Our target is a bacterial DUF2249 domain-containing protein, and the sequence we use may be just one domain of it. The site is a mostly helical surface with a short loop alongside, and the binder is a nanobody.

Here is the target: MAFLDNRGLEPPEPMMRVLEALARLGPEEELEVLNDRRPLFLYPILEERGYVHETTENPDGTVRIRIRRRQG

And here is the starting nanobody: QVKLQESGGGLVQPGGSLRLSCASSVPISSIDVMGWYRQAPGKQRELVAGILNTGSTLYADSVKGRFTISRDDAKNTVFLQMNSLTTEDTAVYYCNAVQLRGGGASNYWGQGTQVTVSS

Predicted starting complex, target first:
Amino acid sequence: MAFLDNRGLEPPEPMMRVLEALARLGPEEELEVLNDRRPLFLYPILEERGYVHETTENPDGTVRIRIRRRQG
Amino acid sequence: QVKLQESGGGLVQPGGSLRLSCASSVPISSIDVMGWYRQAPGKQRELVAGILNTGSTLYADSVKGRFTISRDDAKNTVFLQMNSLTTEDTAVYYCNAVQLRGGGASNYWGQGTQVTVSS
């Protein structure tokens, strides 16, 4: 499990950091991301590049995104 | 290495339209994500619209149905058609390009073009 904290960053820096981290992610590893808000630009990029993602919202309004390669 | 030049800004009345252009110094087929951001005085820069090299588009909720992003690969240009403008759309609009290469990313910004919606 790799972790990336993107809180406090202005777009497009959160997206760029996620994409860079995914390039280094092992094929069975998962990346967990903490963002200030839902990263709407990121979702279609992930899907087009063969990743699956799940987002949960924290009580304080920040979001967690769990990202892994699509198995199959 | 990527230079972006915005144009098409100006003064327009509420309800009016403008078309912004962002010309790229390199083929836009080599750019993974292009987008428009805007910044009003005293506010943080915010996403307006984006387009992927695959053609998929994305819009901020505040502009859905009013703005359309598009690309013309032959002209190396991305456009933002802005309709039904309101004073809340007044901002400097910036073009952005992100290239993903060799496990890294490069980020490029234009100089911005002013859009002013005022009666």
């Amino acid at each position: 499990m790799a972790f990336l904290d993107n809180r406090g960053l202005e777009p497009p820096e959160p997206m760029m950091r996620v994409l860079e981290a995914l390039a280094r992610l092992g094929p069975e590893e998962e990346l967990e991301v903490l963002n200030d808000r839902r990263p709407l630009f990121l979702y279609p990029i992930l899907e087009e590049r063969g990743y699956v993602h799940e987002t949960t919202e924290n009580p304080d309004g920040t979001v967690r995104i769990r990202i892994r390669r699509r198995q199959g | 290495q990527v230079k972006l030049q915005e144009s098409g800004g100006g003064l327009v009345q509420p309800g009016g339209s403008l078309r912004l252009s962002c010309a790229s110094s390199v083929p836009i087929s080599s750019i993974d994500v292009m987008g428009w951001y805007r910044q009003a005085p005293g506010k943080q820069r915010e996403l307006v619209a984006g387009i992927l090299n695959t053609g998929s588009t994305l819009y901020a909720d505040s502009v859905k149905g009013r703005f359309t992003i598009s690309r013309d690969d032959a002209k190396n240009t991305v456009f933002l058609q802005m309709n039904s403008l309101t004073t809340e759309d007044t901002a400097v609009y910036y073009c952005n390009a992100v290239q993903l290469r060799g496990g890294g990313a490069s980020n490029y910004w234009g100089q911005g073009t002013q859009v002013t919606v005022s009666s």

Every effect I describe comes from a computed assessment of a predicted interface, so neither structures nor outcomes are measured. Residues are numbered sequentially along each chain, without an antibody numbering scheme.

At the start, the nanobody's CDR2 lies along target F41, I45 and E48, while CDR3 covers target M16, L19 and E20. CDR1 forms a salt bridge with target R49, and the framework meets target P11, P12 and F41. Each candidate is made from the best design so far, the parent sequence, and only an improvement replaces it. Mutations are always in the nanobody.

## Candidate 1: T54S

Here T54S, in CDR2, raises predicted binding. Threonine hydrogen-bonds to target E48, and serine does the same without the methyl group. The contacts don't explain the gain, though a less crowded hydroxyl may be easier to position. We carry S54 forward.

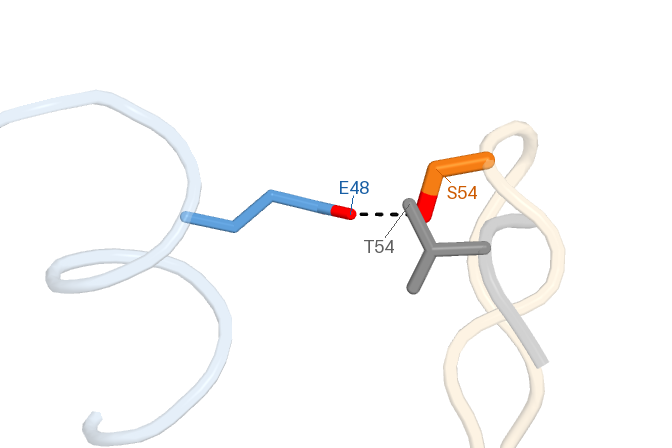
T54S beside target E48, with the old side chain gray, the new one orange and the target blue. Only one of the repeated predictions is pictured each time, with dashes for its possible hydrogen bonds; some don't hold up in repeat predictions, and the text doesn't count them.

## Candidate 2: S56N

S56N, also in CDR2: essentially no change in predicted binding. Serine hydrogen-bonds to target E48, whereas asparagine only grazes it. That bond seems dispensable, perhaps because binder S54 engages the same glutamate. The parent sequence stays as it is.

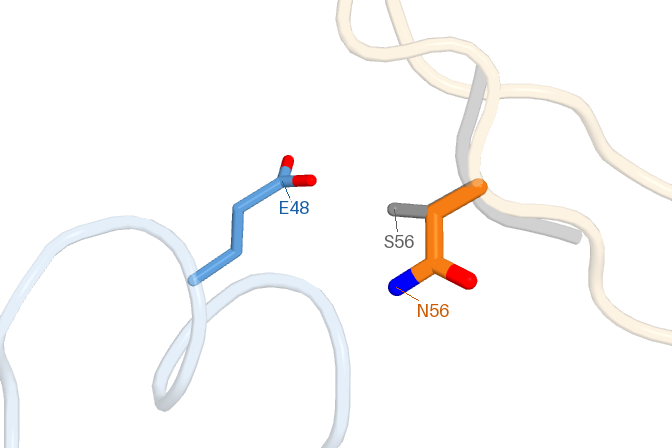
S56N beside target E48.

## Candidate 3: V98Y and L100W

The verdict on V98Y with L100W, both in CDR3, is reduced binding in the prediction. In the parent sequence, V98 rests against target M15 and M16, and L100 against target L19. The candidate cannot be placed reliably, so we have no new contacts to read. The large rings may overfill this patch, but we cannot blame either alone.

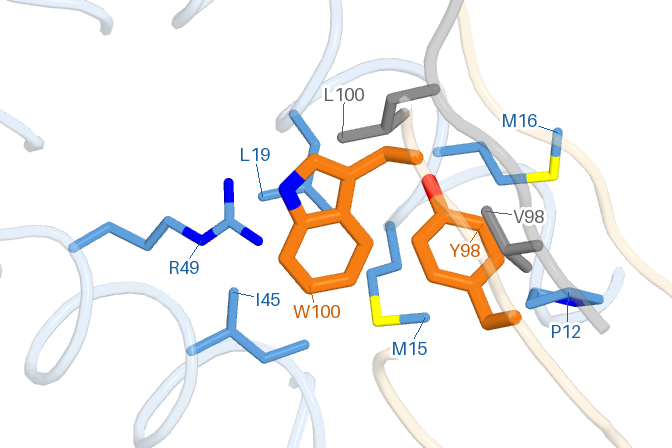
V98Y and L100W with target P12, M15, M16, L19, I45 and R49.

## Candidate 4: L52V and G103P

Here L52V in CDR2 and G103P in CDR3 together lower predicted binding. Beforehand, L52 touches target I45, and the backbone of G103 hydrogen-bonds to target R24. Afterward, the binding arrangement is uncertain. Valine has a shorter reach and proline restricts the backbone, and either could be responsible.

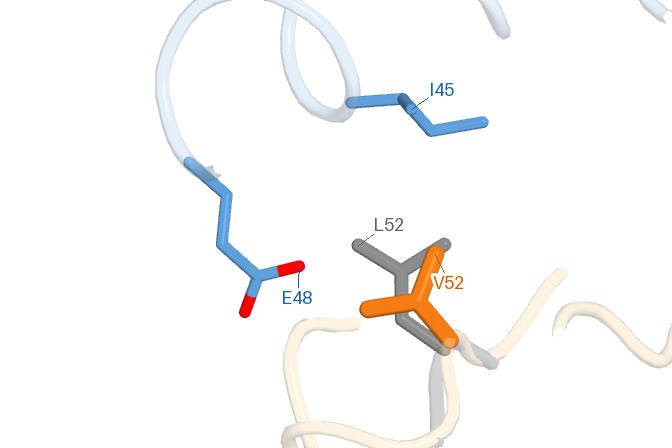
L52V near target I45 and E48, with the candidate laid onto the parent's pose.

## Candidate 5: S56R and L58M

S56R with L58M, both in CDR2: a better binder, as modelled. Position 56 gives up its hydrogen bond to target E48, and the arginine lies against target P44 and forms a salt bridge with target E47. Methionine keeps leucine's contacts with target F41 and P44. Arginine plausibly suits this spot, offering a hydrocarbon stem to the proline and a positive tip to the glutamate, but the pair shares the credit. Both join the parent sequence.

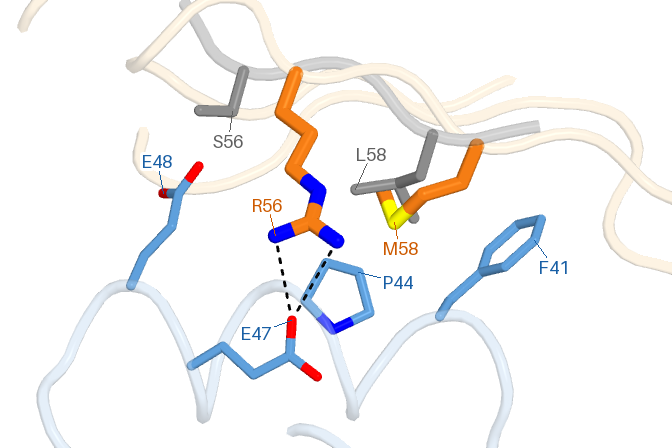
S56R and L58M with target F41, P44, E47 and E48.

## Candidate 6: L100Y

The computed verdict on L100Y is reduced binding. Tyrosine keeps leucine's contact with target L19 and also reaches target R49. So touching more of the target need not help. Leucine's smaller, nonpolar shape may simply fit better here.

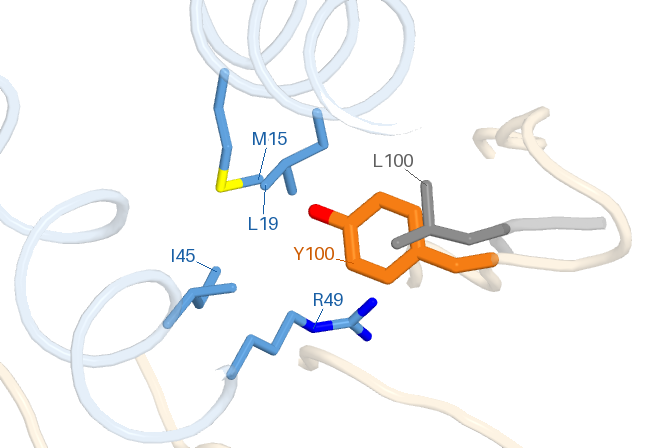
L100Y with target M15, L19, I45 and R49.

## Candidate 7: A105R

Here A105R, in CDR3, lowers predicted binding. Alanine sits against target M16 and E20, with its backbone hydrogen-bonded to that glutamate. Arginine still touches M16 and makes salt bridges with target E13 and E20, but the backbone bond disappears. I infer that a small side chain lets the loop come close, and that the new charge pairs do not make up for losing this fit.

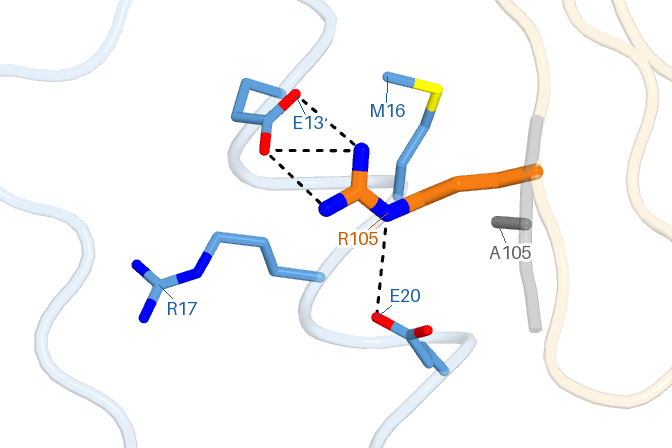
A105R with target E13, M16, R17 and E20.

## Candidate 8: Y59H

Y59H, in CDR2: about the same predicted binding. Tyrosine only brushes target F41, and histidine makes no lasting contact. This position appears peripheral, and we keep the tyrosine.

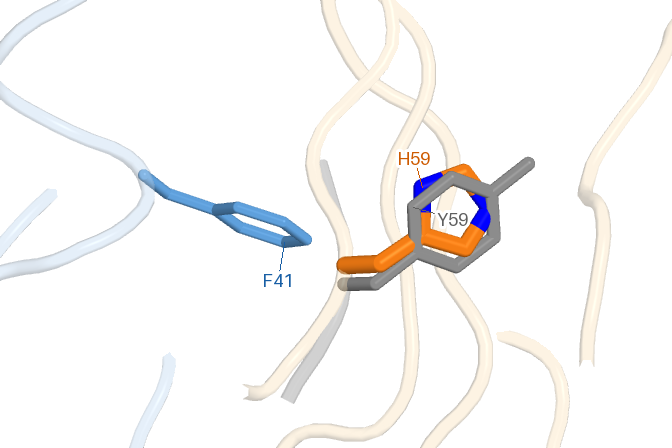
Y59H near target F41.

## Candidate 9: A105Y

The verdict on A105Y is reduced binding in the model. Tyrosine stays against target M16 but loses both the packing and the backbone hydrogen bond with target E20. Elsewhere, binder Q44 gains a hydrogen bond to target R37, without rescuing the candidate. Arginine and tyrosine have different chemistry yet cost the same backbone bond, which points to size.

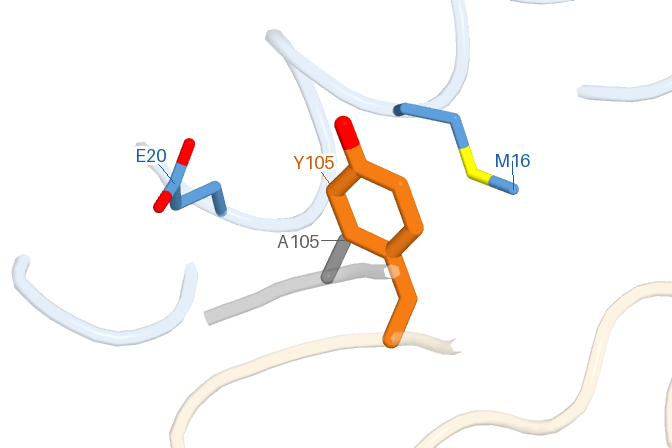
A105Y with target M16 and E20.

## Candidate 10: L100P

Here L100P is predicted to lower binding. Leucine's contact with target L19 goes, and proline finds no stable partner. The losses spread: binder V33 leaves target I45, and binder A105 loses its contact with target M16 and its backbone bond to target E20. Proline's constrained backbone probably reshapes CDR3.

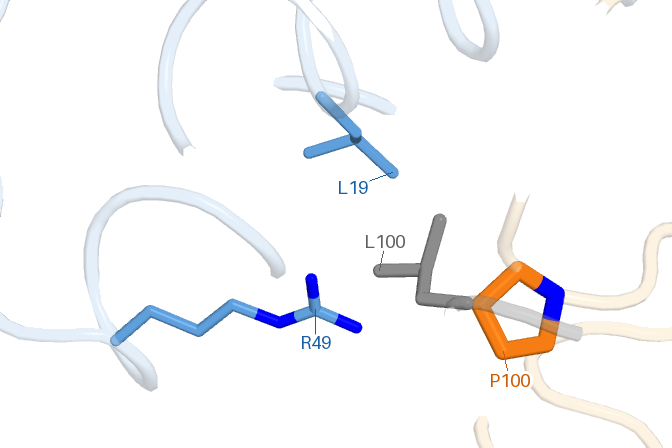
L100P with target L19 and R49.

## Candidate 11: R56W

R56W: a worse binder, by prediction. Tryptophan still covers target P44 but cannot replace the salt bridge to target E47, and binder V33 loses touch with target I45. This suggests that arginine's charge adds something that covering the proline does not.

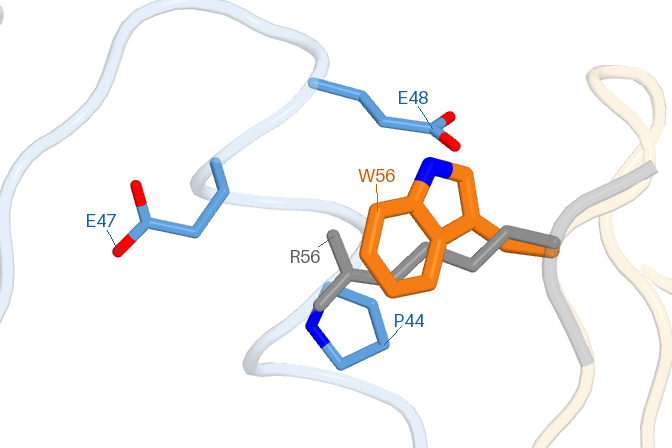
R56W with target P44, E47 and E48.

## Candidate 12: L52M and A105R

For L52M with A105R, the predicted verdict is reduced binding. Methionine retains leucine's contacts with target P44 and I45 and adds target E48. Arginine again trades the backbone bond for salt bridges with target E13 and E20, while binder D32 loses its salt bridge to target R49. A105R is unfavorable alone and may account for the result, leaving the effect of L52M unknown.

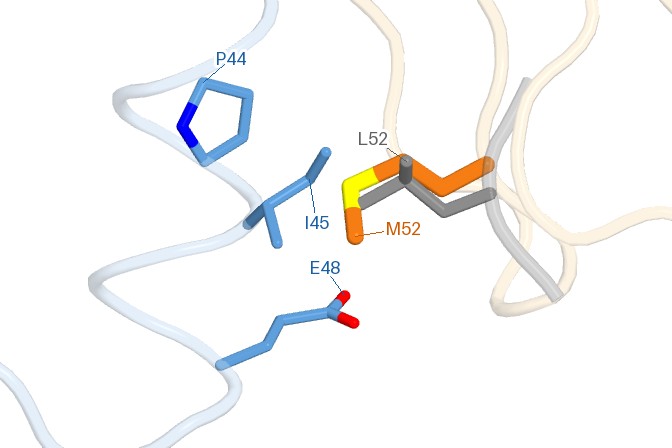
L52M with target P44, I45 and E48.

## Candidate 13: N107K

Here N107K, in CDR3, keeps predicted binding roughly steady. Both side chains lie against target P12 and M16, and lysine adds a salt bridge to target E13. Charged groups must shed water to pair up, which may cancel the benefit. We keep the asparagine.

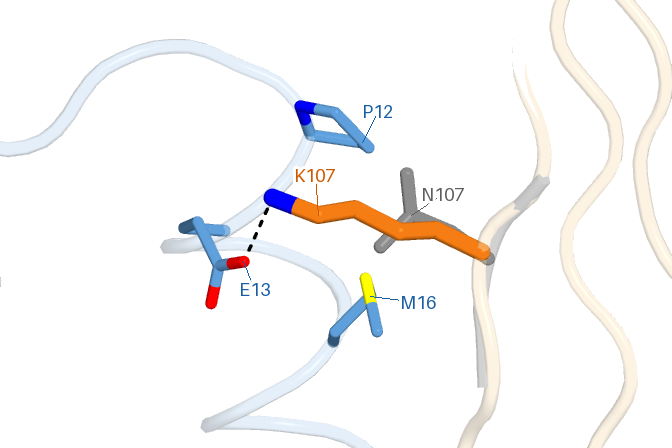
N107K with target P12, E13 and M16.

## Candidate 14: S54G

S54G: a worse binder in the prediction. Removing the side chain removes the hydrogen bond to target E48 and leaves no consistent contact. The hydroxyl appears useful here, although glycine's added flexibility could also contribute.

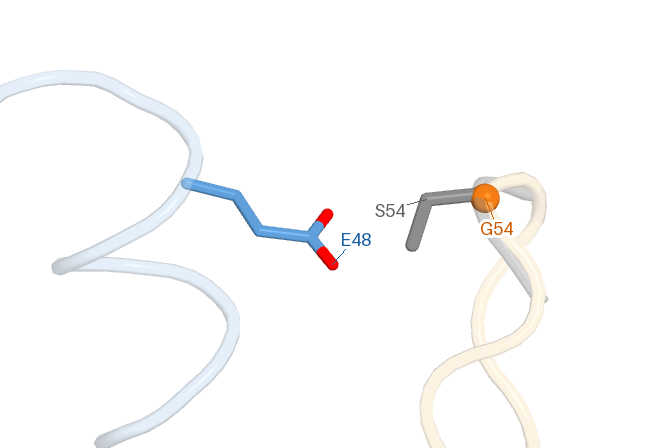
S54G beside target E48.

## Candidate 15: G104I

The verdict on G104I, in CDR3, is improved predicted binding. Glycine skims target E20, and isoleucine only lightly touches target E20 and R24, so direct contacts explain little. Elsewhere, binder Y37 gains contact with target P12, and binder L100 with target E20. Replacing flexible glycine with a branched residue may steady the loop and settle the interface. I104 joins the parent sequence.

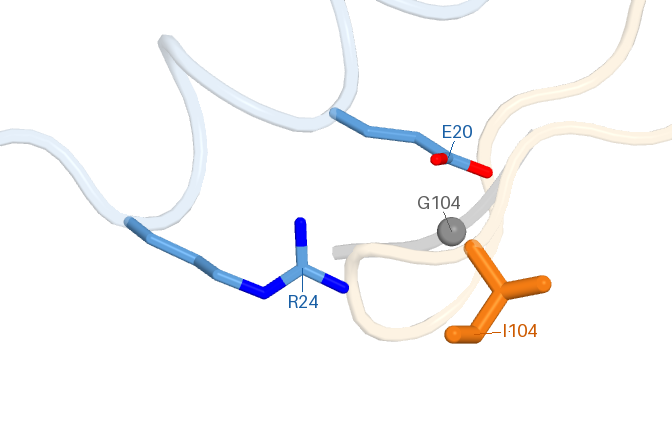
G104I with target E20 and R24.

## Candidate 16: M58N and L100Y

Here M58N and L100Y together lower modelled binding. Asparagine keeps target F41, loses target P44 and hydrogen-bonds to the backbone of target L40. Tyrosine stays on target L19 and bonds to its backbone, but loses target E20.

Other contacts shift too. Binder V33, L47 and N96 pick up target F41, L40 and P12, respectively, while binder Y37 leaves that proline. Since L100Y is unfavorable alone in an earlier parent sequence, we cannot assign the drop to M58N.

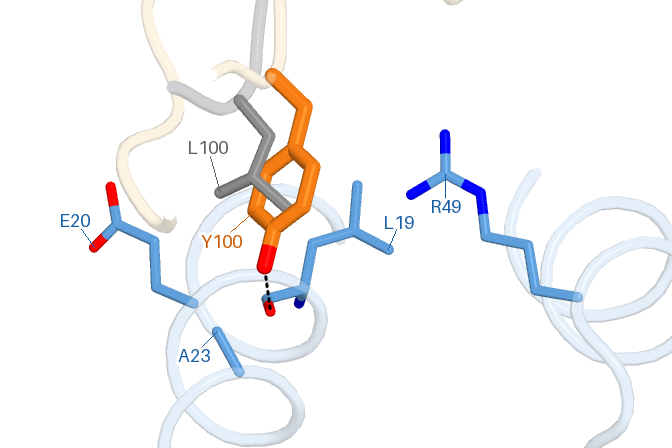
L100Y with target L19, E20, A23 and R49.

## Candidate 17: L100R

L100R: a far worse binder, as predicted. Arginine touches target L19 and hydrogen-bonds to its backbone, but brings a positive charge close to target R49. Leucine's contact with target E20 is lost, as is that of binder Y37 with target P12. Repulsion, on top of losing leucine's fit, probably explains the size of the drop.

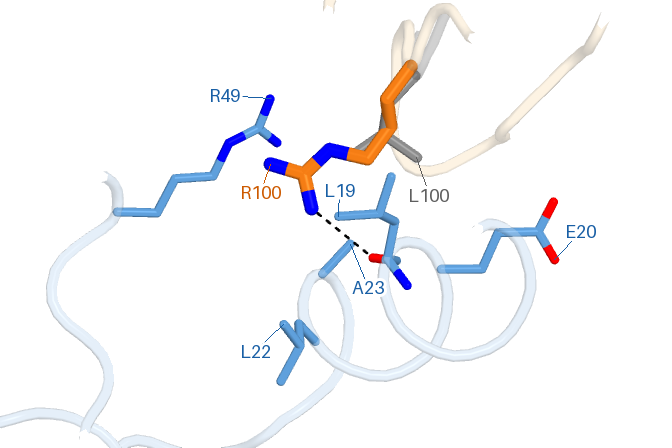
L100R with target L19, E20, L22, A23 and R49.

## Candidate 18: M58V

The computed verdict on M58V is essentially unchanged binding. Valine keeps target F41 but no longer reaches target P44. Binder V33 gains contact with target F41, while binder Y37 and L100 lose target P12 and E20, respectively. A smaller hydrophobic residue seems adequate here, but the parent sequence keeps methionine.

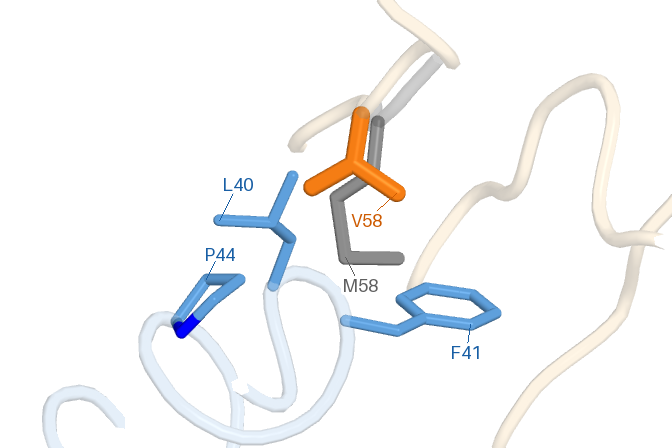
M58V with target L40, F41 and P44.

## What this target wants

The best design overall is candidate 15, carrying T54S, S56R, L58M and G104I. It is predicted to bind far better than the starting nanobody, and its interface is modelled with confidence.

Here is its sequence: QVKLQESGGGLVQPGGSLRLSCASSVPISSIDVMGWYRQAPGKQRELVAGILNSGRTMYADSVKGRFTISRDDAKNTVFLQMNSLTTEDTAVYYCNAVQLRGGIASNYWGQGTQVTVSS

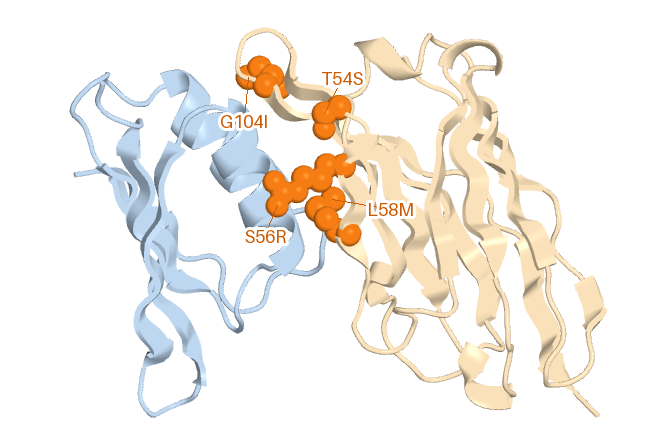
The whole final complex, with the target pale blue, the binder pale orange and the side chains that differ from the start as orange spheres.

The predictions favor a close hydrophobic fit with well-placed polar contacts around it. Binder V33, V98, L100, A105 and N107 cover the target's P12, M15, M16, L19 and E20, while framework Y37 and W109 meet the target's loop prolines. Leucine is preferred at 100 over everything else tried. Alanine is favored at 105, where the backbone bonds to target E20, and isoleucine over glycine at 104, next to the backbone bond from binder G103 to target R24.

Across the site, binder L47, L52 and M58 cover target F41, P44 and I45, with valine also tolerated at 58. For the nearby charges, the predictions favor serine's small hydroxyl at 54 facing target E48 and arginine at 56 reaching target E47, while binder D32 pairs with target R49.

They argue against bulk at binder position 105, glycine at 54, tryptophan at 56, and tyrosine, proline or especially arginine at 100. And they give us little reason to chase target E13, since no candidate that adds a salt bridge to it improves predicted binding.